Designing a minibinder against the bacterial protein CheD

The target is CheD, a probable chemoreceptor glutamine deamidase from bacteria.

Target sequence: MKKIFVKIGEMKYGETPDILVTMGLGSCVGVAIYDVRKKRGALLHFLLPENTRDDDNPFKYGNPGIRETLKFLVNRGSIKSDLEAKIVGGSVMFAQLLKNPDSAIGKRNIEIARKILEQEGVSITGEDVGGDYGRSMEFNLESGEVRVTSYKAGEKVI

Starting binder sequence: MIKKITREELKELAREYAKDQEQEEELLPGLLQLIENGNYEMVLREFGNYEAQKEGEEIELEIIDQ

Co-folded model of the target and the binder:
């Protein structure tokens, strides 16, 4: 078993029995994409919903980072209908400081993740999103399970 | 891991944090005010999360008086 850490703005690939881990999900969103047939996948940790600055790192963004993650798996031989997604994060940590609550990056990150996965035809089979607290996630490529931990909610498997 | 941090270091993290979220204008003044007022609990917790996602390990921030 190998634990592979996924930092902000990164996407990492794993195969059974790897565990992909990302930490400190506040307003960021972690997207676990699992190939249920091949028992492999990827974990993406993105920061912002849209690449509006022509940044050359797609994985900082839900759009195009999620599409690039799916493309990566398909290019390695995955079939899109075998892929499932789980999303974690998108908290609003300082809501009282925001002039316009609808501008909360966490909320927008959740929305873009749902939108892109829906457009790509990839089912979201688990979510642990929103709230006002940080989360960590462990994505087990052997089982497809995502373990979510936080100081506030404890441990949850999705 | 517990990392000790000064008030001035915390303000610098606030600038980086707000900049990374492209919300400097909307968020930063309030963050700096929380720090100036000594209202650290939420700031230390969230910035510990922010550091953890960059370092790839659990980080808890603890303020030290300057």

Every structure and binding outcome described here is a computational prediction, and none comes from an experiment.

What does D20E do in the binder's first helix? The replacement is predicted to be neutral. Asp20 only grazes the target's Leu47 and Leu48, and glutamate, with the same charge and one more methylene, does likewise. The starting sequence remains the best design so far.

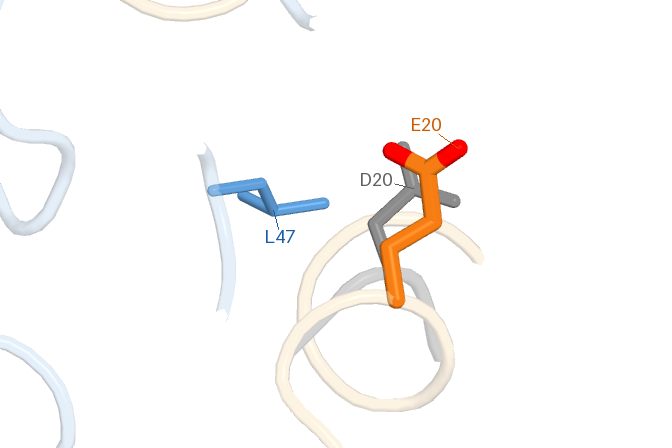
D20E beside the target's Leu47, with the old side chain in gray, the new one in orange and the target in blue. Each close-up shows one of several predicted models, with close polar atoms joined by dashes; the description keeps to bonds found in a majority of the models.

How does E55Y, in the third helix, fare? No change in affinity is expected. Glu55 brushes the target's Lys7, while tyrosine makes no lasting contact with CheD. Glutamate and lysine could attract each other, but this pair seems to contribute little.

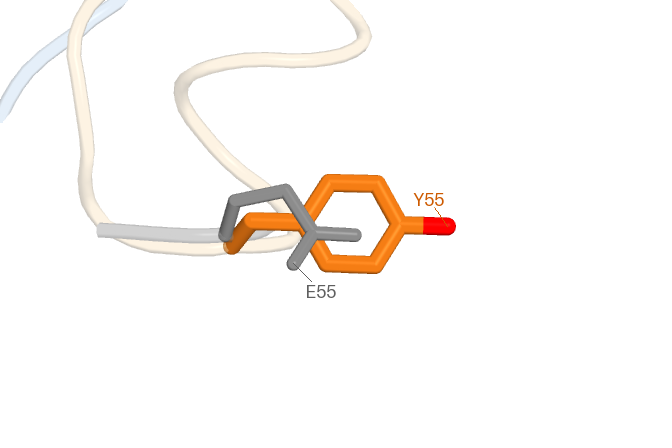
E55Y, with no target residue near enough to be drawn.

What about E57Q, in the loop after that helix? This variant is predicted to bind about as well as the start. Both the acid and its uncharged amide sit at the fringe of the target's Met23, suggesting that the charge matters little there.

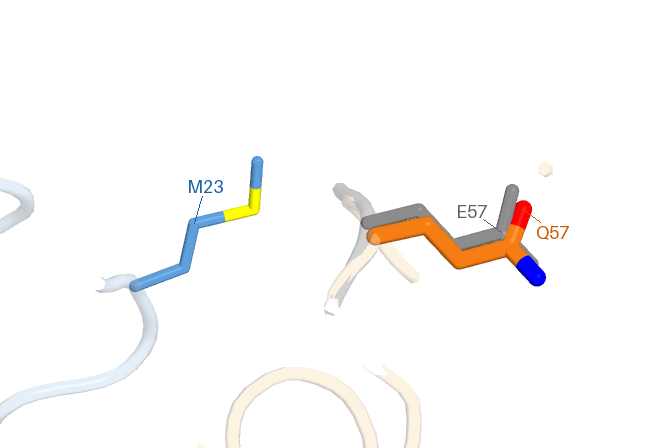
E57Q beside the target's Met23.

What happens when D20I and Q21I are made together? The pair is predicted to be neutral. Ile20 stays as loosely associated with the target's Leu47 and Leu48 as the aspartate was. Gln21 had a hydrogen bond to the target's Ser27, which Ile21 exchanges for glancing contacts with Ser27, Leu48 and Ile105. The binder's Gln53 also loses its hydrogen bond to the target's His45. Either these bonds are worth little or the added hydrophobic surface offsets them.

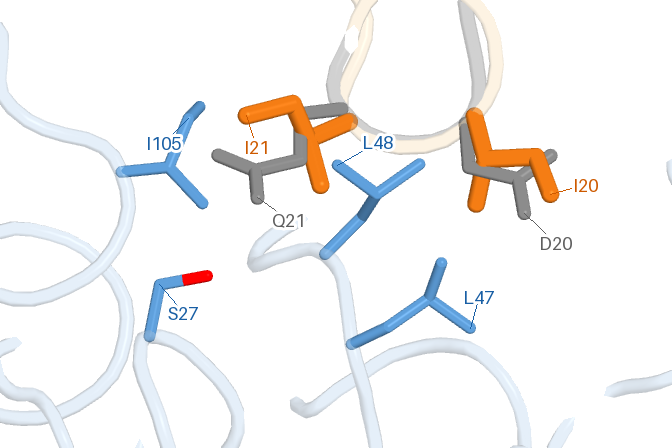
D20I and Q21I with the target's Ser27, Leu47, Leu48 and Ile105.

Does E57L make a difference? It performs like the start in silico. Leucine could suit the nonpolar side chain of the target's Met23, but it engages that residue no more closely than glutamate does.

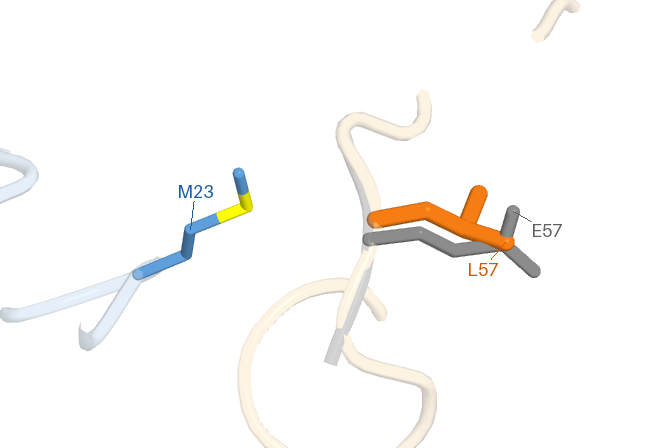
E57L next to the target's Met23.

And E55D? Affinity is expected to hold steady. Aspartate keeps the charge on a shorter side chain and gives up the faint contact with the target's Lys7, another sign that this contact is dispensable.

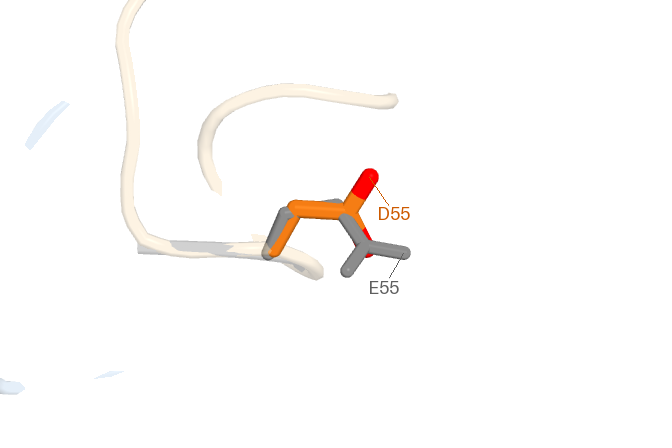
A close-up of E55D, with no target residue within drawing range.

How do E55Q and E57V behave in combination? Their joint effect is predicted to be neutral. Gln55 skims the target's Lys7 and Val57 skims its Met23, much as the glutamates did, so removing both charges leaves this edge of the interface largely as it was. None of the replacements tried up to here is carried forward.

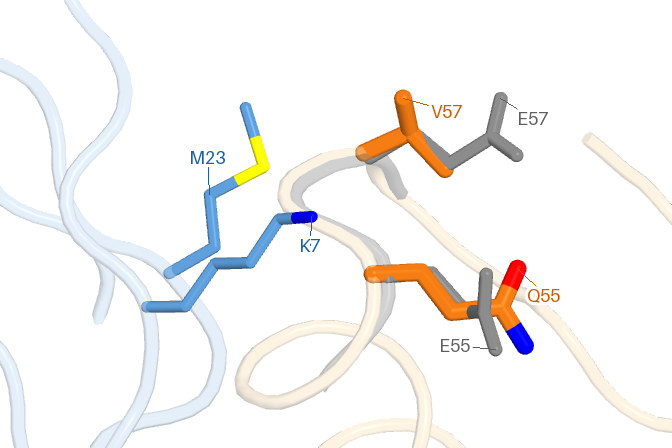
E55Q and E57V with the target's Lys7 and Met23.

What comes of Q53S, in the binder's third helix? This replacement is predicted to be beneficial. Gln53 lay against the target's Ile8, Gly24 and His45, with a side-chain hydrogen bond to His45 and a backbone-to-backbone one to Ile8. Serine keeps the backbone bond and the Gly24 contact but no longer reaches His45.

Since the gain comes with fewer contacts, a plausible reading is that glutamine is too bulky for a spot where the two backbones meet. Q53S is kept, making this the best design so far.

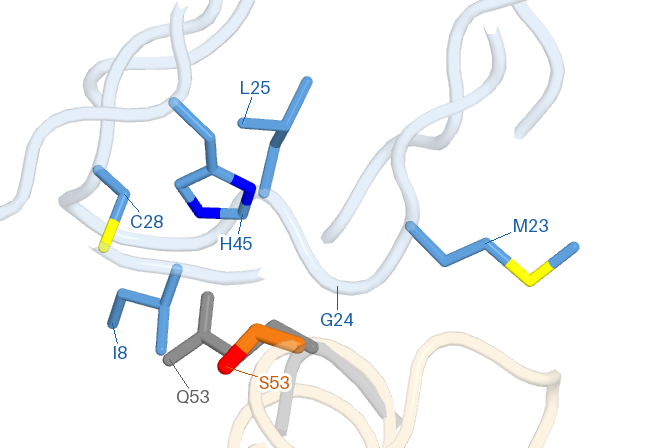
Q53S among the target's Ile8, Met23, Gly24 and His45.

What is the effect of F47Y, earlier in the same helix? The variant is predicted to bind worse and is set aside. The binder's Phe47 rests against the target's Phe94, whereas tyrosine hardly meets it. The added hydroxyl may be awkward to fit in these nonpolar surroundings, where it would need both room and a hydrogen-bond partner.

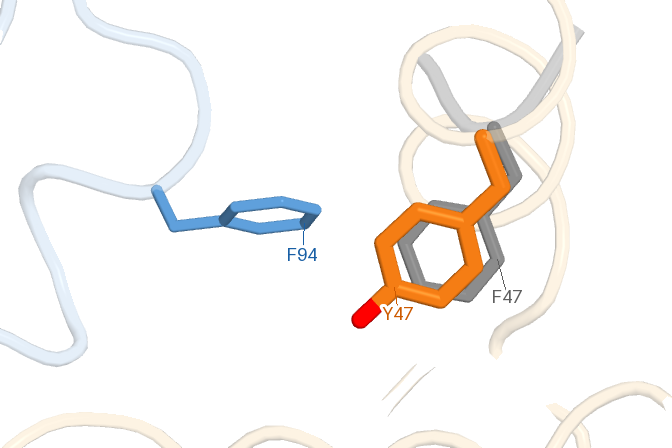
F47Y beside the target's Phe94.

How about E22G, in the loop between the first two helices? It is expected to reduce affinity. Glu22 lies along the target's Leu48 and Arg53 and forms a salt bridge with the arginine. Glycine has no side chain to do either job and keeps only a trace of contact. That loss, perhaps with a floppier loop, probably explains the result, and Glu22 stays.

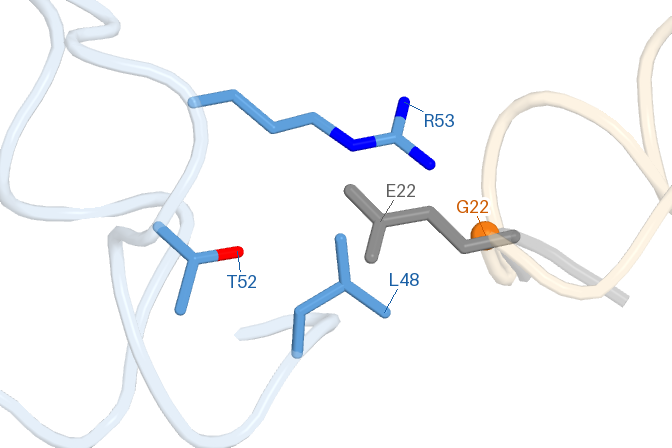
E22G with the target's Leu48, Thr52 and Arg53.

Where does Q21F lead? This variant outperforms the best design so far in silico. Binder position 21 trades its hydrogen bond to the target's Ser27 for an aromatic ring nestled against Cys28 and Leu47. Other contacts appear too: the binder's Leu27 meets the target's Phe94, Leu34 meets Leu97, and Met42 meets Gln96.

Isoleucine, tried alongside D20I, made only light contact here, so the ring's reach and shape may matter more than hydrophobicity alone. Q21F joins Q53S in the best design so far.

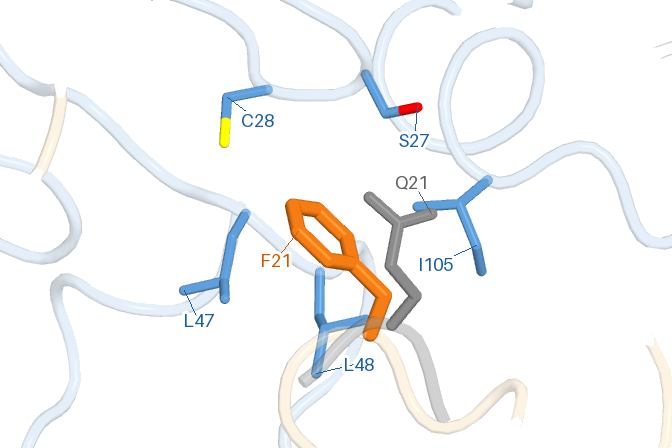
Q21F among the target's Ser27, Cys28, Leu47, Leu48 and Ile105.

What does L34M do in the second helix? It is predicted to be neutral. Methionine leans on the target's Leu97 just as leucine does, so either medium-sized hydrophobic side chain appears to serve. Leu34 is retained.

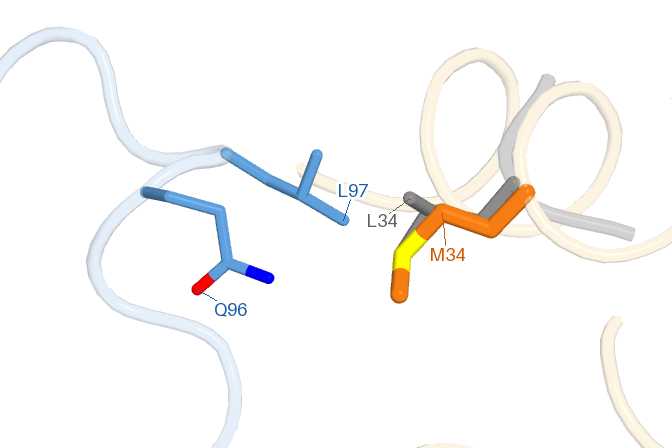
L34M with the target's Gln96 and Leu97.

What follows from S53A? The predicted binding is essentially unchanged. Alanine preserves the backbone hydrogen bond to the target's Ile8 and, like serine in this design, sits against Ile8 and Gly24. Serine stays, but its small size looks more important than its hydroxyl.

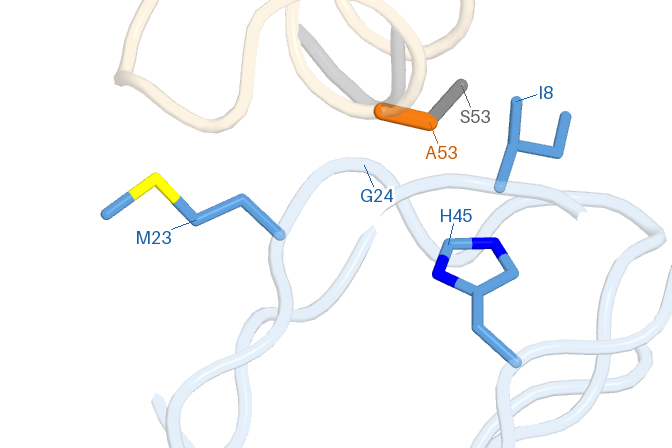
S53A with the target's Ile8, Met23, Gly24 and His45.

How does the binder respond to E26L with F47L? The combination is expected to leave affinity about the same and is not adopted. Glu26, in the second helix, touched the target's Leu98 and hydrogen-bonded to the backbone of Lys99, while Phe47 met the target's Phe94. Neither leucine holds a steady contact with CheD, and the binder's Met42 parts from the target's Gln96.

New contacts may compensate: the binder's Asp20 gains a backbone hydrogen bond with the target's Lys60, Glu22 bonds to Tyr61, and Phe21 reaches Ile105. Evidently the Phe47 contact can be lost without a net predicted penalty, so its weakening may not fully explain the F47Y result.

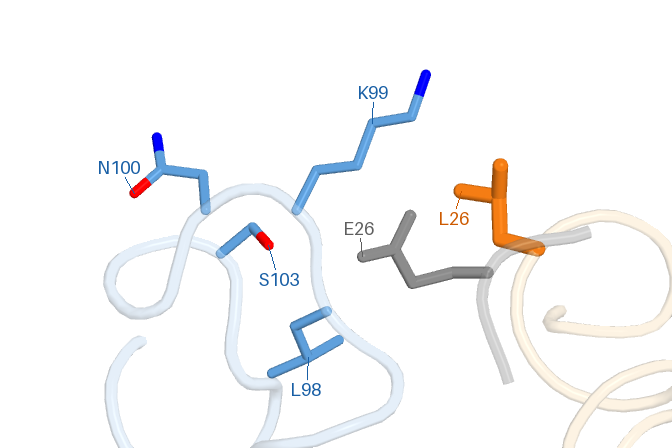
E26L near the target's Leu98, Lys99, Asn100 and Ser103.

What about Q23Y and L27F, both in the second helix? Together they are predicted to be deleterious, and both are dropped. Tyr23 keeps the contact Gln23 had with the target's Ile105. The binder's Leu27 touched the target's Phe94 and Leu97, but Phe27 shifts to Leu97 and Leu98.

Elsewhere, the binder's Glu24 gains a salt bridge to the target's Arg53 and Val43 meets Phe94, while Glu26 leaves Leu98 and Met42 leaves Gln96. The larger rings may force a less favorable fit, though their separate effects are unknown.

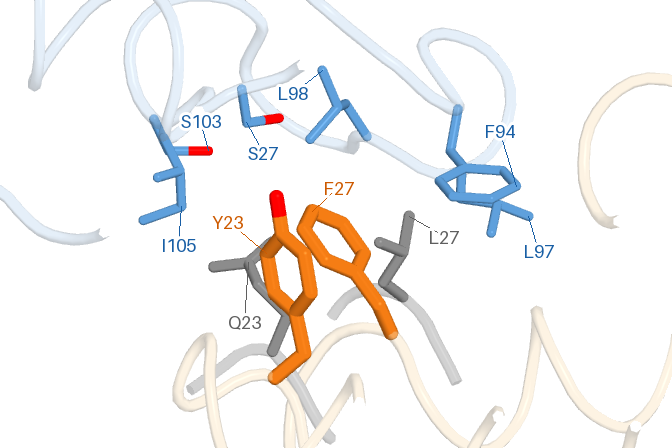
Q23Y and L27F with the target's Phe94, Leu97, Leu98 and Ile105.

What results from pairing S53Q with G56A? This variant is expected to be a weaker binder and is not kept. Gln53 retains the backbone bond to the target's Ile8, regains its contact and hydrogen bond with His45, and bonds to the backbone of Gly24. In the following loop, Gly56 was only marginally in contact with the target's Phe5, Lys7 and Met23, whereas Ala56 presses on Phe5 and Lys7. The binder's Tyr50, meanwhile, loses the target's Ile8.

Extra hydrogen bonds do not guarantee a better prediction. The result fits the earlier preference for a small residue at position 53, although Ala56 could also contribute.

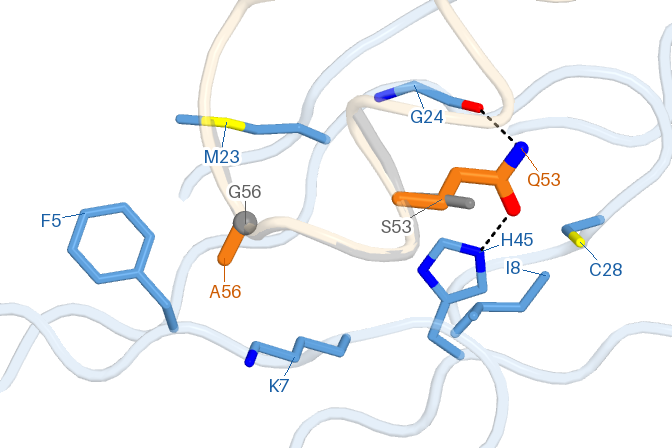
S53Q and G56A with the target's Phe5, Lys7, Ile8, Gly24 and His45.

How do M42K and N49A, both in the third helix, work out? The pair is expected to enhance affinity. Met42 lay against the target's Phe94 and Gln96, while Lys42 only brushes those two and Met93. Ala49 likewise has a fainter contact with the target's Gly24 than Asn49 had. The binder's Glu26 also loses the target's Leu98, Ser53 loses Gly24, and Glu58 loses a hydrogen bond to Ser136.

These thinner contacts do not explain the gain. Alanine favors helices more than asparagine does, which might help, but neither replacement was tried alone. Both enter the best design so far.

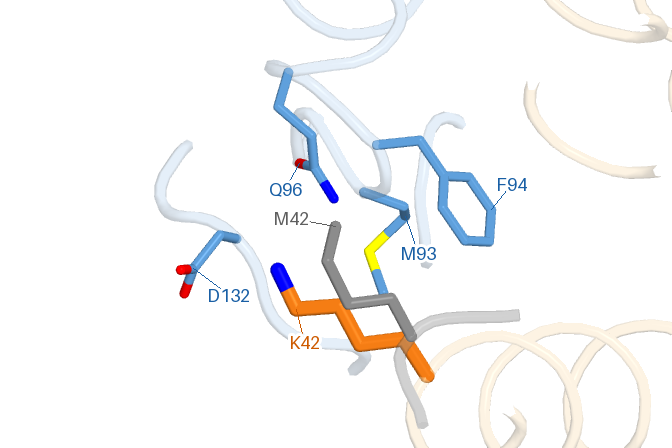
M42K with the target's Met93, Phe94, Gln96 and Asp132.

What does E55L do? It underperforms in silico, so Glu55 remains. Leucine grazes the target's Lys7 as glutamate did, while the binder's Leu34 gains contact with the target's Phe94 and Ala49 with Gly24. The contacts offer no clear reason for the decline, especially as tyrosine, aspartate and glutamine were tolerated here in variants of the starting design.

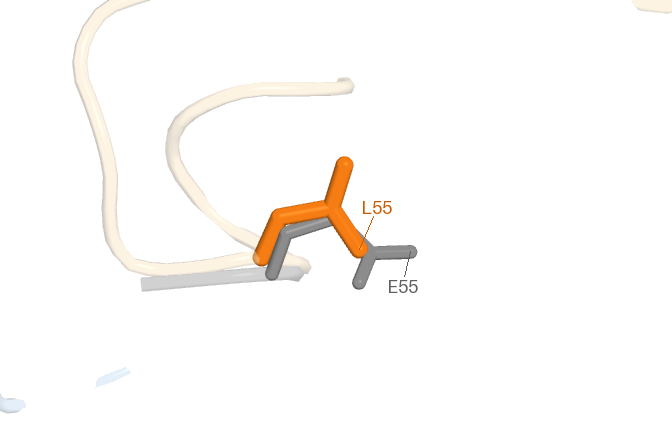
E55L, with no target residue close enough to appear.

The best design overall carries Q21F, M42K, N49A and Q53S. It is predicted to bind far better than the start, and its interface is modelled with confidence.

Final binder sequence: MIKKITREELKELAREYAKDFEQEEELLPGLLQLIENGNYEKVLREFGAYEASKEGEEIELEIIDQ

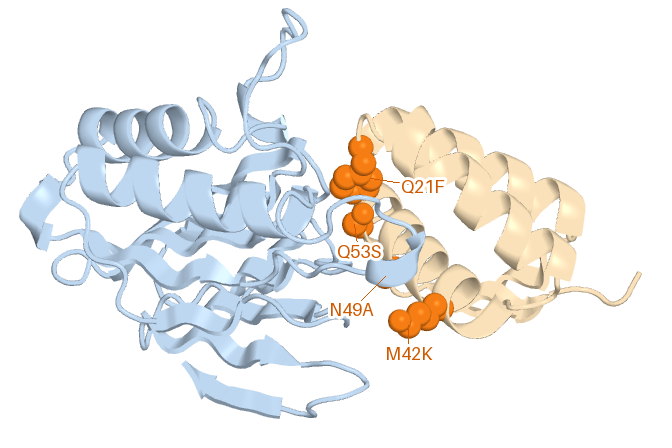
The final complex, with the target in pale blue, the binder in pale orange and the side chains that differ from the start as orange spheres.

So what does CheD want from a binder? The predictions favor nonpolar coverage of the target's Phe94 and Leu97. The binder's Leu27 and Leu31 touch both, Tyr17 and Glu46 add to the Phe94 contact, and leucine or methionine at position 34 meets Leu97. They also favor phenylalanine at binder position 21, against the target's Ser27, Cys28 and Leu47, and glutamate at 22, paired with the target's Arg53.

Around the target's Ile8, the preference is for a small residue at binder position 53, serine or alanine, that keeps the backbone hydrogen bond, with Tyr50 and Lys54 alongside. Lys42 and Ala49 are favored as a pair. The binder's Gln23, Arg45 and Glu58 meet the target's Ile105, Tyr151 and Met23 respectively, though their individual worth is untested.

The predictions disfavor glycine at binder position 22, tyrosine at 47, glutamine at 53, leucine at 55, and the combination of Tyr23 with Phe27. The replacements tried at positions 20 and 57, on the rim of the interface, make little predicted difference.